Nanobody design against Fundicoccus ignavus shikimate kinase

The starting design is a 118-residue nanobody that lies along a helix of shikimate kinase from Fundicoccus ignavus, meeting it with CDR2, parts of CDR1 and CDR3, and its framework. Every structure and every effect on binding described here comes from computation, not experiment.

Target sequence, possibly one domain of the protein: MILIGFMGAGKSTIARLLGKELGRPFIDIDTEIEKNLEMSISEYFAQRGETAFRQIELEVLKLALTTERIISTGGGCIETAAVRSLLKERQDVIFLRCSFDLLYERVTREAVASLRPLVNQKTKSELTALYESRLGYYQEVAQITIDTDALTPIEIVEEIQQLVHN

Starting design: EVQLVESGGGLVQPGGSLRLSCAASGYTFSTYINGWYRQAPGKGREFVAAIISGIFTLYADSVKGRFTISRDNSKNTVYLQMNSLRAEDTAVYYCAAGPVDPGSKFYWGQGTQVTVSS

Modelled complex:
């Protein structure tokens, strides 16, 4: 199972809860990138830029796909065409769709100002445009979409289990 | 024809070390994923470690800090250095290689037995 969605969609929280319910480990791609690089993503962006980060993200995603782990992806990974191609070959890509207003509230509340380069560098209007530009990509690659605005994390997990349990 | 041949298994005391090797033939050994899996008696096959591009690695939580995967492209060989071995590491260890595919489309070796016992 692979969770995709914009920043603030709760992908890591849902992946952890799914892992608990299914008895499977989970992996957060951004966390694994930082472990392999031995630096923060923010630091890597500052040193090497976004294009270099997207290549690293692709490589770590490929590595995670060799496992039976539940995968939480970064919000921007679907901007990379090779990532979209990998995900389209899957049968278990789940889009956690959340309204932008709720995502923005979570991201700005969650952020210590230095933690998220995109939030720190962009207005709400610019983040709205980014969200809208990415929606097509999430919809392109997902086999399952969960509308999450009115659901608790446990209710989201239950919905996912019903839809993939078959 | 792709062939993967494991070696380096054996009997070792708890706290000991072994180095597994996986010699690959039948294709250009370059940017593919290489991995190690293991199967204990009466259990399913489980992930141990993988490496891609010779740079990025992933380990099962149970082996982190004790096992190291590495790759020598000039010899078409993948290694698993196993340190601080425990009884629960007893299993048949399988080498795997190939492109990323959710469906276990890797090529597999025949396995090498690792036994950790006093």
């Amino acid at each position: 199972m692979i969770l995709i969605g914009f920043m603030g969609a709760g992908k890591s929280t849902i992946a952890r809860l799914l892992g608990k319910e299914l008895g499977r480990p989970f992996i957060d791609i951004d966390t694994e990138i930082e472990k392999n690089l031995e630096m923060s993503i923010s630091e890597y962006f500052a040193q090497r830029g976004e294009t270099a980060f997207r290549q690293i993200e692709l490589e770590v995603l490929k590595l995670a796909l060799t496992t039976e782990r539940i995968i939480s992806t970064g919000g921007g990974c679907i901007e990379t065409a090779a990532v979209r191609s990998l995900l389209k070959e899957r049968q278990d890509v789940i889009f956690l769709r959340c309204s932008f207003d709720l995502l923005y509230e979570r991201v700005t509340r969650e952020a210590v100002a230095s933690l998220r380069p995109l939030v720190n560098q962009k207005t709400k209007s610019e983040l709205t445009a980014l969200y809208e530009s990415r929606l097509g990509y999430y919809q392109e690659v997902a086999q399952i979409t969960i509308d999450t605005d009115a659901l608790t994390p446990i209710e989201i997990v239950e919905e996912i289990q019903q839809l993939v349990h078959n | 024809e792709v062939q993967l041949v494991e070696s380096g298994g054996g009997l070792v005391q708890p706290g000991g070390s072994l180095r597994l090797s996986c010699a690959a033939s039948g294709y250009t050994f370059s940017t593919y994923i290489n991995g190690w899996y293991r199967q204990a008696p009466g259990k399913g096959r489980e992930f141990v470690a993988a490496i891609i591009s010779g740079i990025f690695t992933l380990y099962a939580d149970s082996v982190k800090g004790r096992f190291t995967i590495s790759r020598d492209n000039s010899k078409n060989t993948v290694y698993l250095q196993m340190n601080s071995l425990r009884a629960e590491d007893t299993a048949v260890y399988y080498c795997a290689a190939g492109p990323v595919d959710p469906g276990s489309k890797f090529y597999w070796g025949q396995g090498t037995q690792v036994t950790v016992s006093s």

Numbering is sequential along each chain and follows no antibody scheme. The binder's I33, I52, V100 and F106 rest against the target's K62, L63, L65 and T66, while its F56 and L58 reach toward target I27, E32 and N36. Binder Y37 hydrogen-bonds to the backbone of target T66, and the binder's T57 backbone to target N36. Each round alters the working design, the best so far, and is compared with it.

1. L58D changes a CDR2 leucine that lies against target I27, E32 and L63. The change is predicted to impair binding severely and is dropped. The variant has no reliable docked position, probably because aspartate removes nonpolar surface and brings a negative charge close to E32.

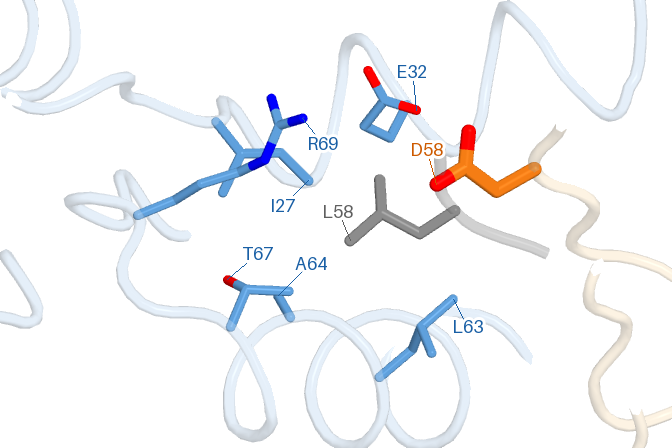
L58D near target I27, E32, L63 and R69, with the old side chain gray, the new one orange and target residues blue. Only one of the repeated predictions is pictured each time, with dashes for its possible hydrogen bonds; the discussion ignores those that don't recur across predictions.

2. S53I replaces a CDR2 serine that hydrogen-bonds to target E59. It comes out far behind in the prediction, so serine stays. The model cannot place this variant with confidence. Isoleucine cannot make the bond, and its branched bulk may crowd the glutamate.

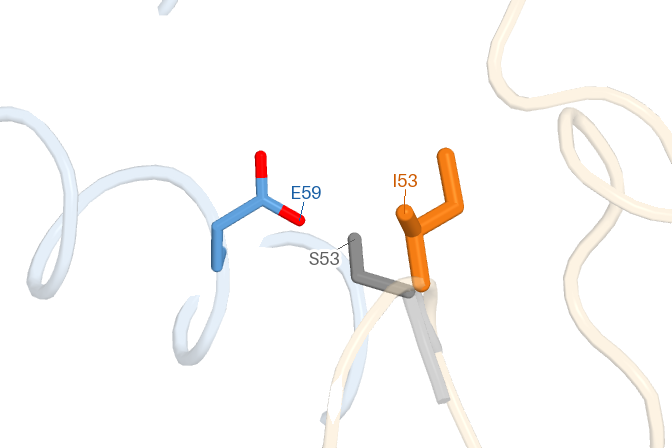
S53I beside target E59, with the variant laid onto the earlier design's pose.

3. F56K alters the CDR2 phenylalanine resting on target N36 and I56. The modelled interface deteriorates sharply, and the change is discarded. No dependable pose emerges. Although acidic target residues are nearby, a flexible, charged lysine is probably a poor cover for I56.

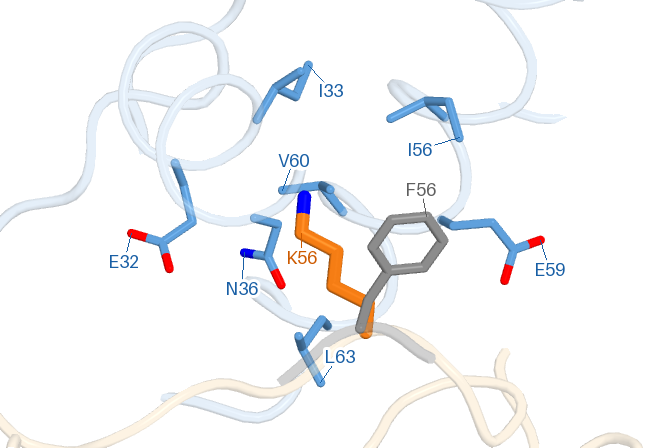
F56K near target N36, I56 and E59, with the variant laid onto the earlier design's pose.

4. I52H swaps out a CDR2 isoleucine in contact with target K62 and L63. This is expected to hurt binding badly and is not kept. The binder's placement becomes uncertain, perhaps because a rigid ring does not fit so close to the helix.

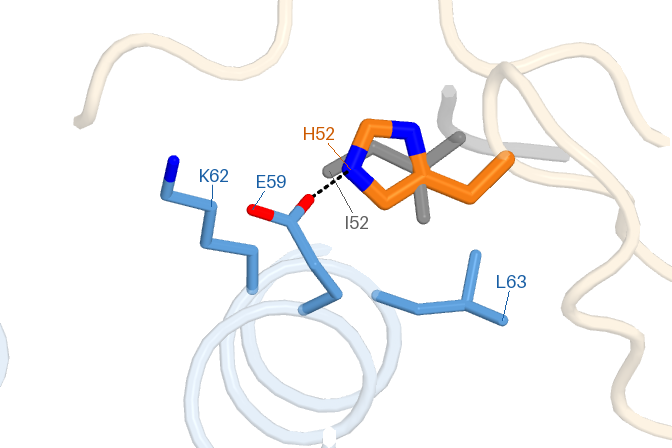
I52H with target E59, K62 and L63.

5. V100D changes the CDR3 valine that sits against target K62 and L65. It is computed to be strongly unfavorable, and valine remains. No convincing complex forms in the model. Any attraction to K62 seems too little to repay burying a carboxylate beside L65.

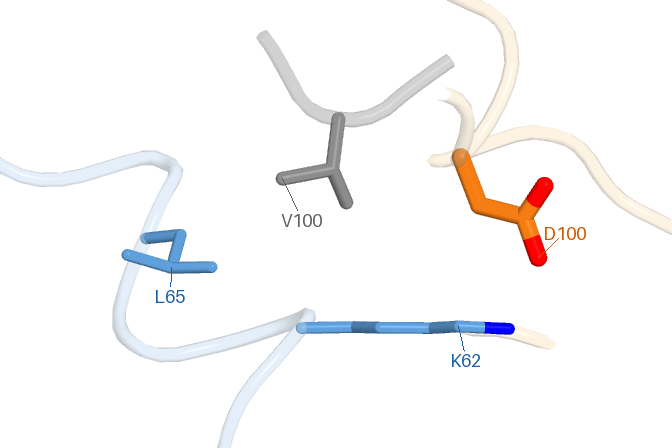
V100D near target K62 and L65, with the variant laid onto the earlier design's pose.

6. S53P returns to the serine bonded to target E59. The variant falls far behind in the prediction and is set aside. Again there is no trustworthy pose. Proline lacks the hydroxyl and restricts the backbone, so it may distort the loop.

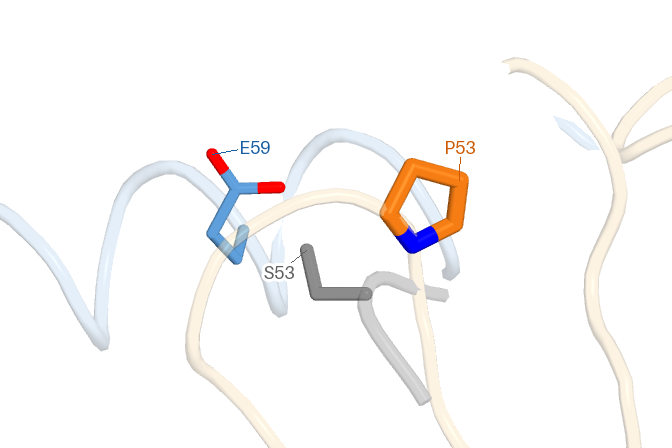
S53P beside target E59.

7. A50N enlarges a CDR2 alanine that only grazes target L63 and T66. It is predicted to improve binding and enters the working design. N50 rests on L63 and hydrogen-bonds to both the L63 backbone and T66. Binder L58 also gains contact with target A64, and binder K64 forms a salt bridge with target E32. The amide likely fills spare room while satisfying polar groups on the helix.

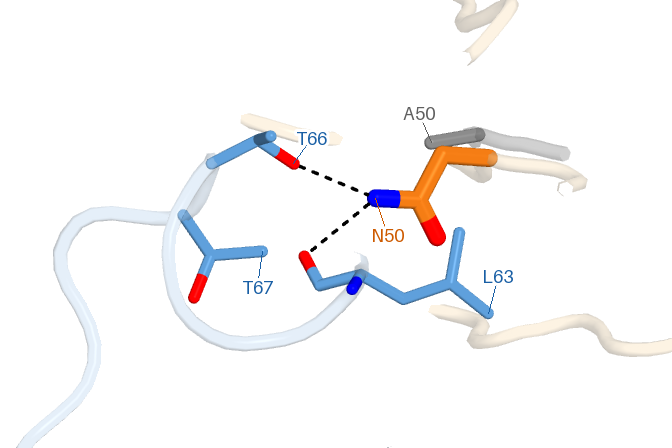
A50N with target L63, T66 and T67.

8. F106L replaces the CDR3 phenylalanine lying against target T66. The change is expected to hurt considerably, so it is dropped. The variant cannot be docked with confidence. A flat ring may cover T66, or support CDR3, in a way that branched leucine cannot.

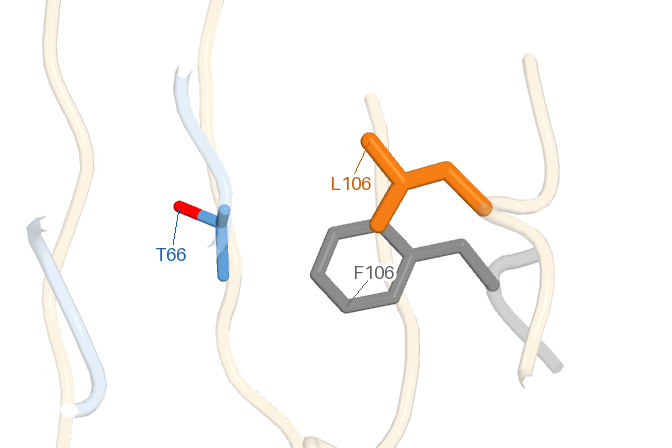
F106L beside target T66.

9. I33M changes a CDR1 isoleucine touching target K62, L63 and T66. The modelled interface deteriorates, and isoleucine is retained. Methionine still meets L63 and T66 but loses K62, and the salt bridge from binder K64 to target E32 disappears. The stiffer, branched isoleucine probably fits this spot more snugly.

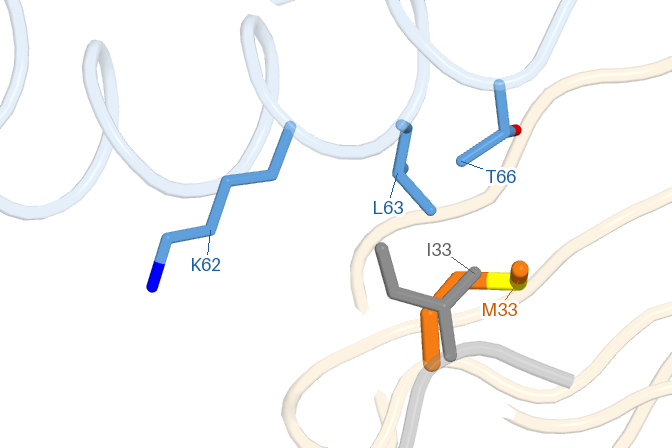
I33M with target K62, L63 and T66.

10. F56L revisits the phenylalanine, which now contacts target N36, I56 and E59. It comes out ahead in the prediction and is carried forward alongside A50N. Leucine touches the same residues, so the contacts alone do not explain the gain. Taken with F56K, the result suggests that the site suits a nonpolar side chain and that a compact one fits more easily.

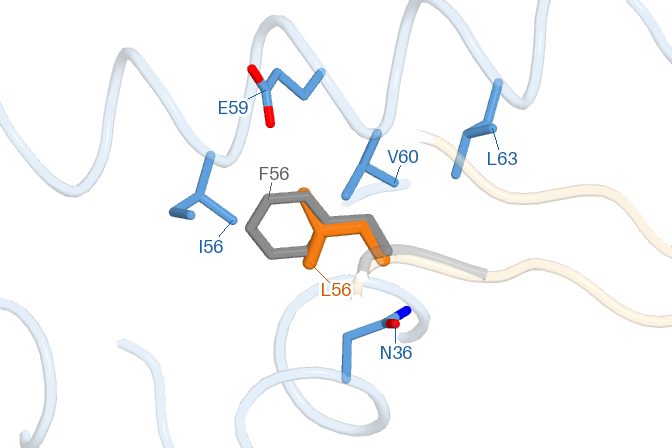
F56L with target N36, I56, E59, V60 and L63.

11. I52N alters the isoleucine now lying against target E59, K62 and L63. The change is computed to be favorable and joins the working design. N52 keeps only the L63 contact, while binder S53 loses its bond to target E59 and binder F106 eases away from target T66. These losses do not account for an improvement. Asparagine may relieve crowding, which would fit the result with the larger histidine. The S53 bond also appears dispensable, so the trouble with isoleucine and proline at 53 may have been their shape.

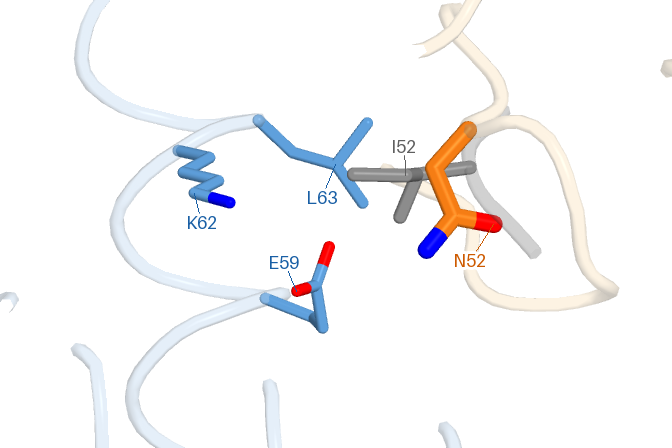
I52N with target E59, K62 and L63.

12. F106H changes the phenylalanine, which by now only brushes target T66. Predicted binding is essentially unchanged, and the working design keeps F106. Histidine brushes T66 just as lightly. This fits a preference for a flat ring, though leucine was tried when the contact was closer, so the two rounds are not directly comparable.

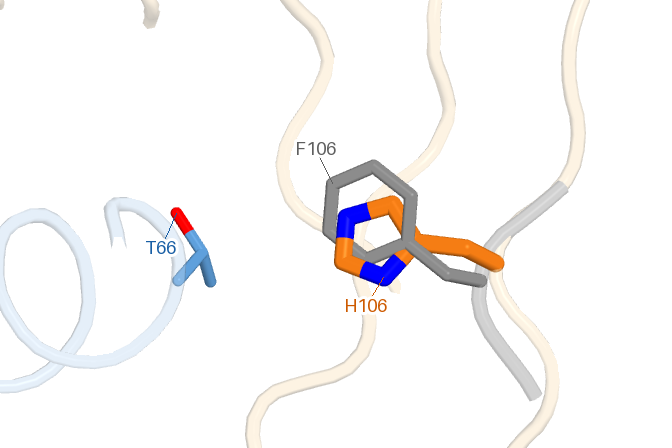
F106H beside target T66.

13. N50H replaces the asparagine that hydrogen-bonds to the target's L63 backbone and T66. It is predicted to impair binding greatly and is rejected. Histidine touches both residues and keeps the bond to T66, but not the one to the L63 backbone. Binder Y37 loses its bond to the T66 backbone and binder N52 its contact with L63, while binder F47 gains contact with target R69. The ring is probably too large and shifts its neighbors off the helix.

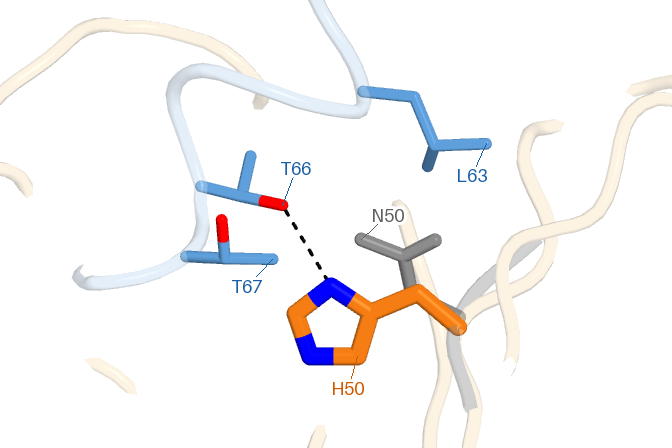
N50H with target L63, T66 and T67.

14. I55N changes a CDR2 isoleucine in only faint contact with target N36. The variant comes out far behind in the prediction, and I55 stays. N55 has no lasting contact with the target, although binder N52 gains a hydrogen bond to target E59 and binder L58 gains contact with target I27. The contacts leave so large a drop unexplained; an altered loop shape is one possibility.

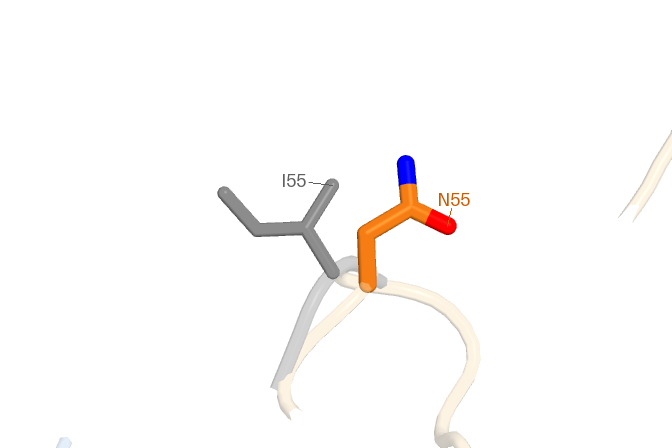
I55N, with no target residue close enough to be drawn.

15. L58Q returns to the leucine, now resting on target E32, L63 and A64. The modelled interface deteriorates markedly, so leucine is kept. Glutamine touches L63 and A64 and hydrogen-bonds to target R69 and the backbones of target V60 and A64, while binder F47 also meets R69. As with aspartate, the likely cost is a polar group in a largely nonpolar hollow, which the new bonds do not repay.

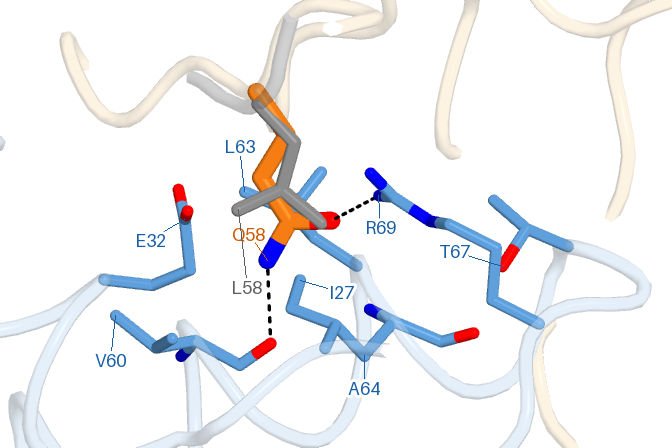
L58Q with target E32, V60, L63, A64 and R69.

16. D101V replaces a CDR3 aspartate that has no persistent target contact. It is expected to hurt binding and is not adopted. Valine makes no lasting contact either, though binder F106 settles back onto target T66. The contacts offer no clear reason, but aspartate may help shape the loop or keep it solvated.

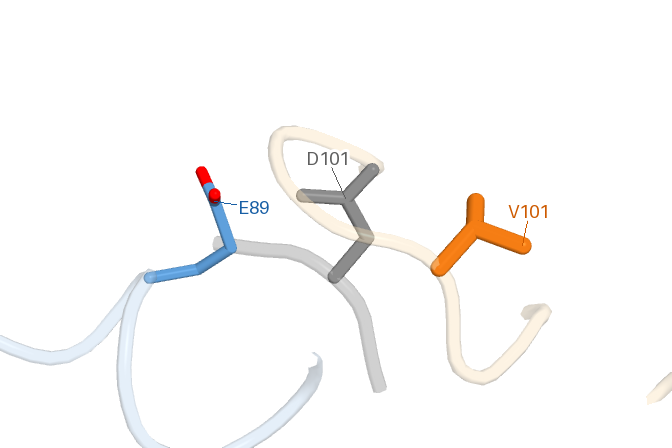
D101V with target E89.

The best design overall is the one from round 11, carrying A50N, I52N and F56L. Its interface is modelled with confidence, and it is predicted to bind far better than the start.

Final design: EVQLVESGGGLVQPGGSLRLSCAASGYTFSTYINGWYRQAPGKGREFVANINSGILTLYADSVKGRFTISRDNSKNTVYLQMNSLRAEDTAVYYCAAGPVDPGSKFYWGQGTQVTVSS

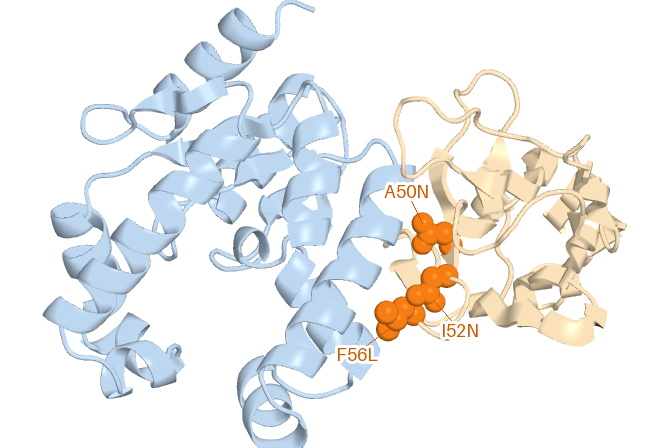
The whole final complex, with the target pale blue, the binder pale orange and the side chains that differ from the start as orange spheres.

For this target, the predictions favor a close fit around the helix bearing K62, L63 and T66. On the binder, that means a branched nonpolar residue at 33, a compact amide at 50 that bonds to the L63 backbone and T66, and asparagine over bulkier choices at 52. Leucine is favored at 56, beside target N36 and E59, and at 58, over target L63 and A64. Binder Y37 and the T57 backbone supply further hydrogen bonds, though neither position was varied. The predictions also favor keeping valine at 100, a small serine at 53 and a flat ring at 106, along with I55 and D101 despite their scant contact. They disfavor the charges tried at 56, 58 and 100, histidine at 50 or 52, and trading the nonpolar fit at 58 for extra hydrogen bonds.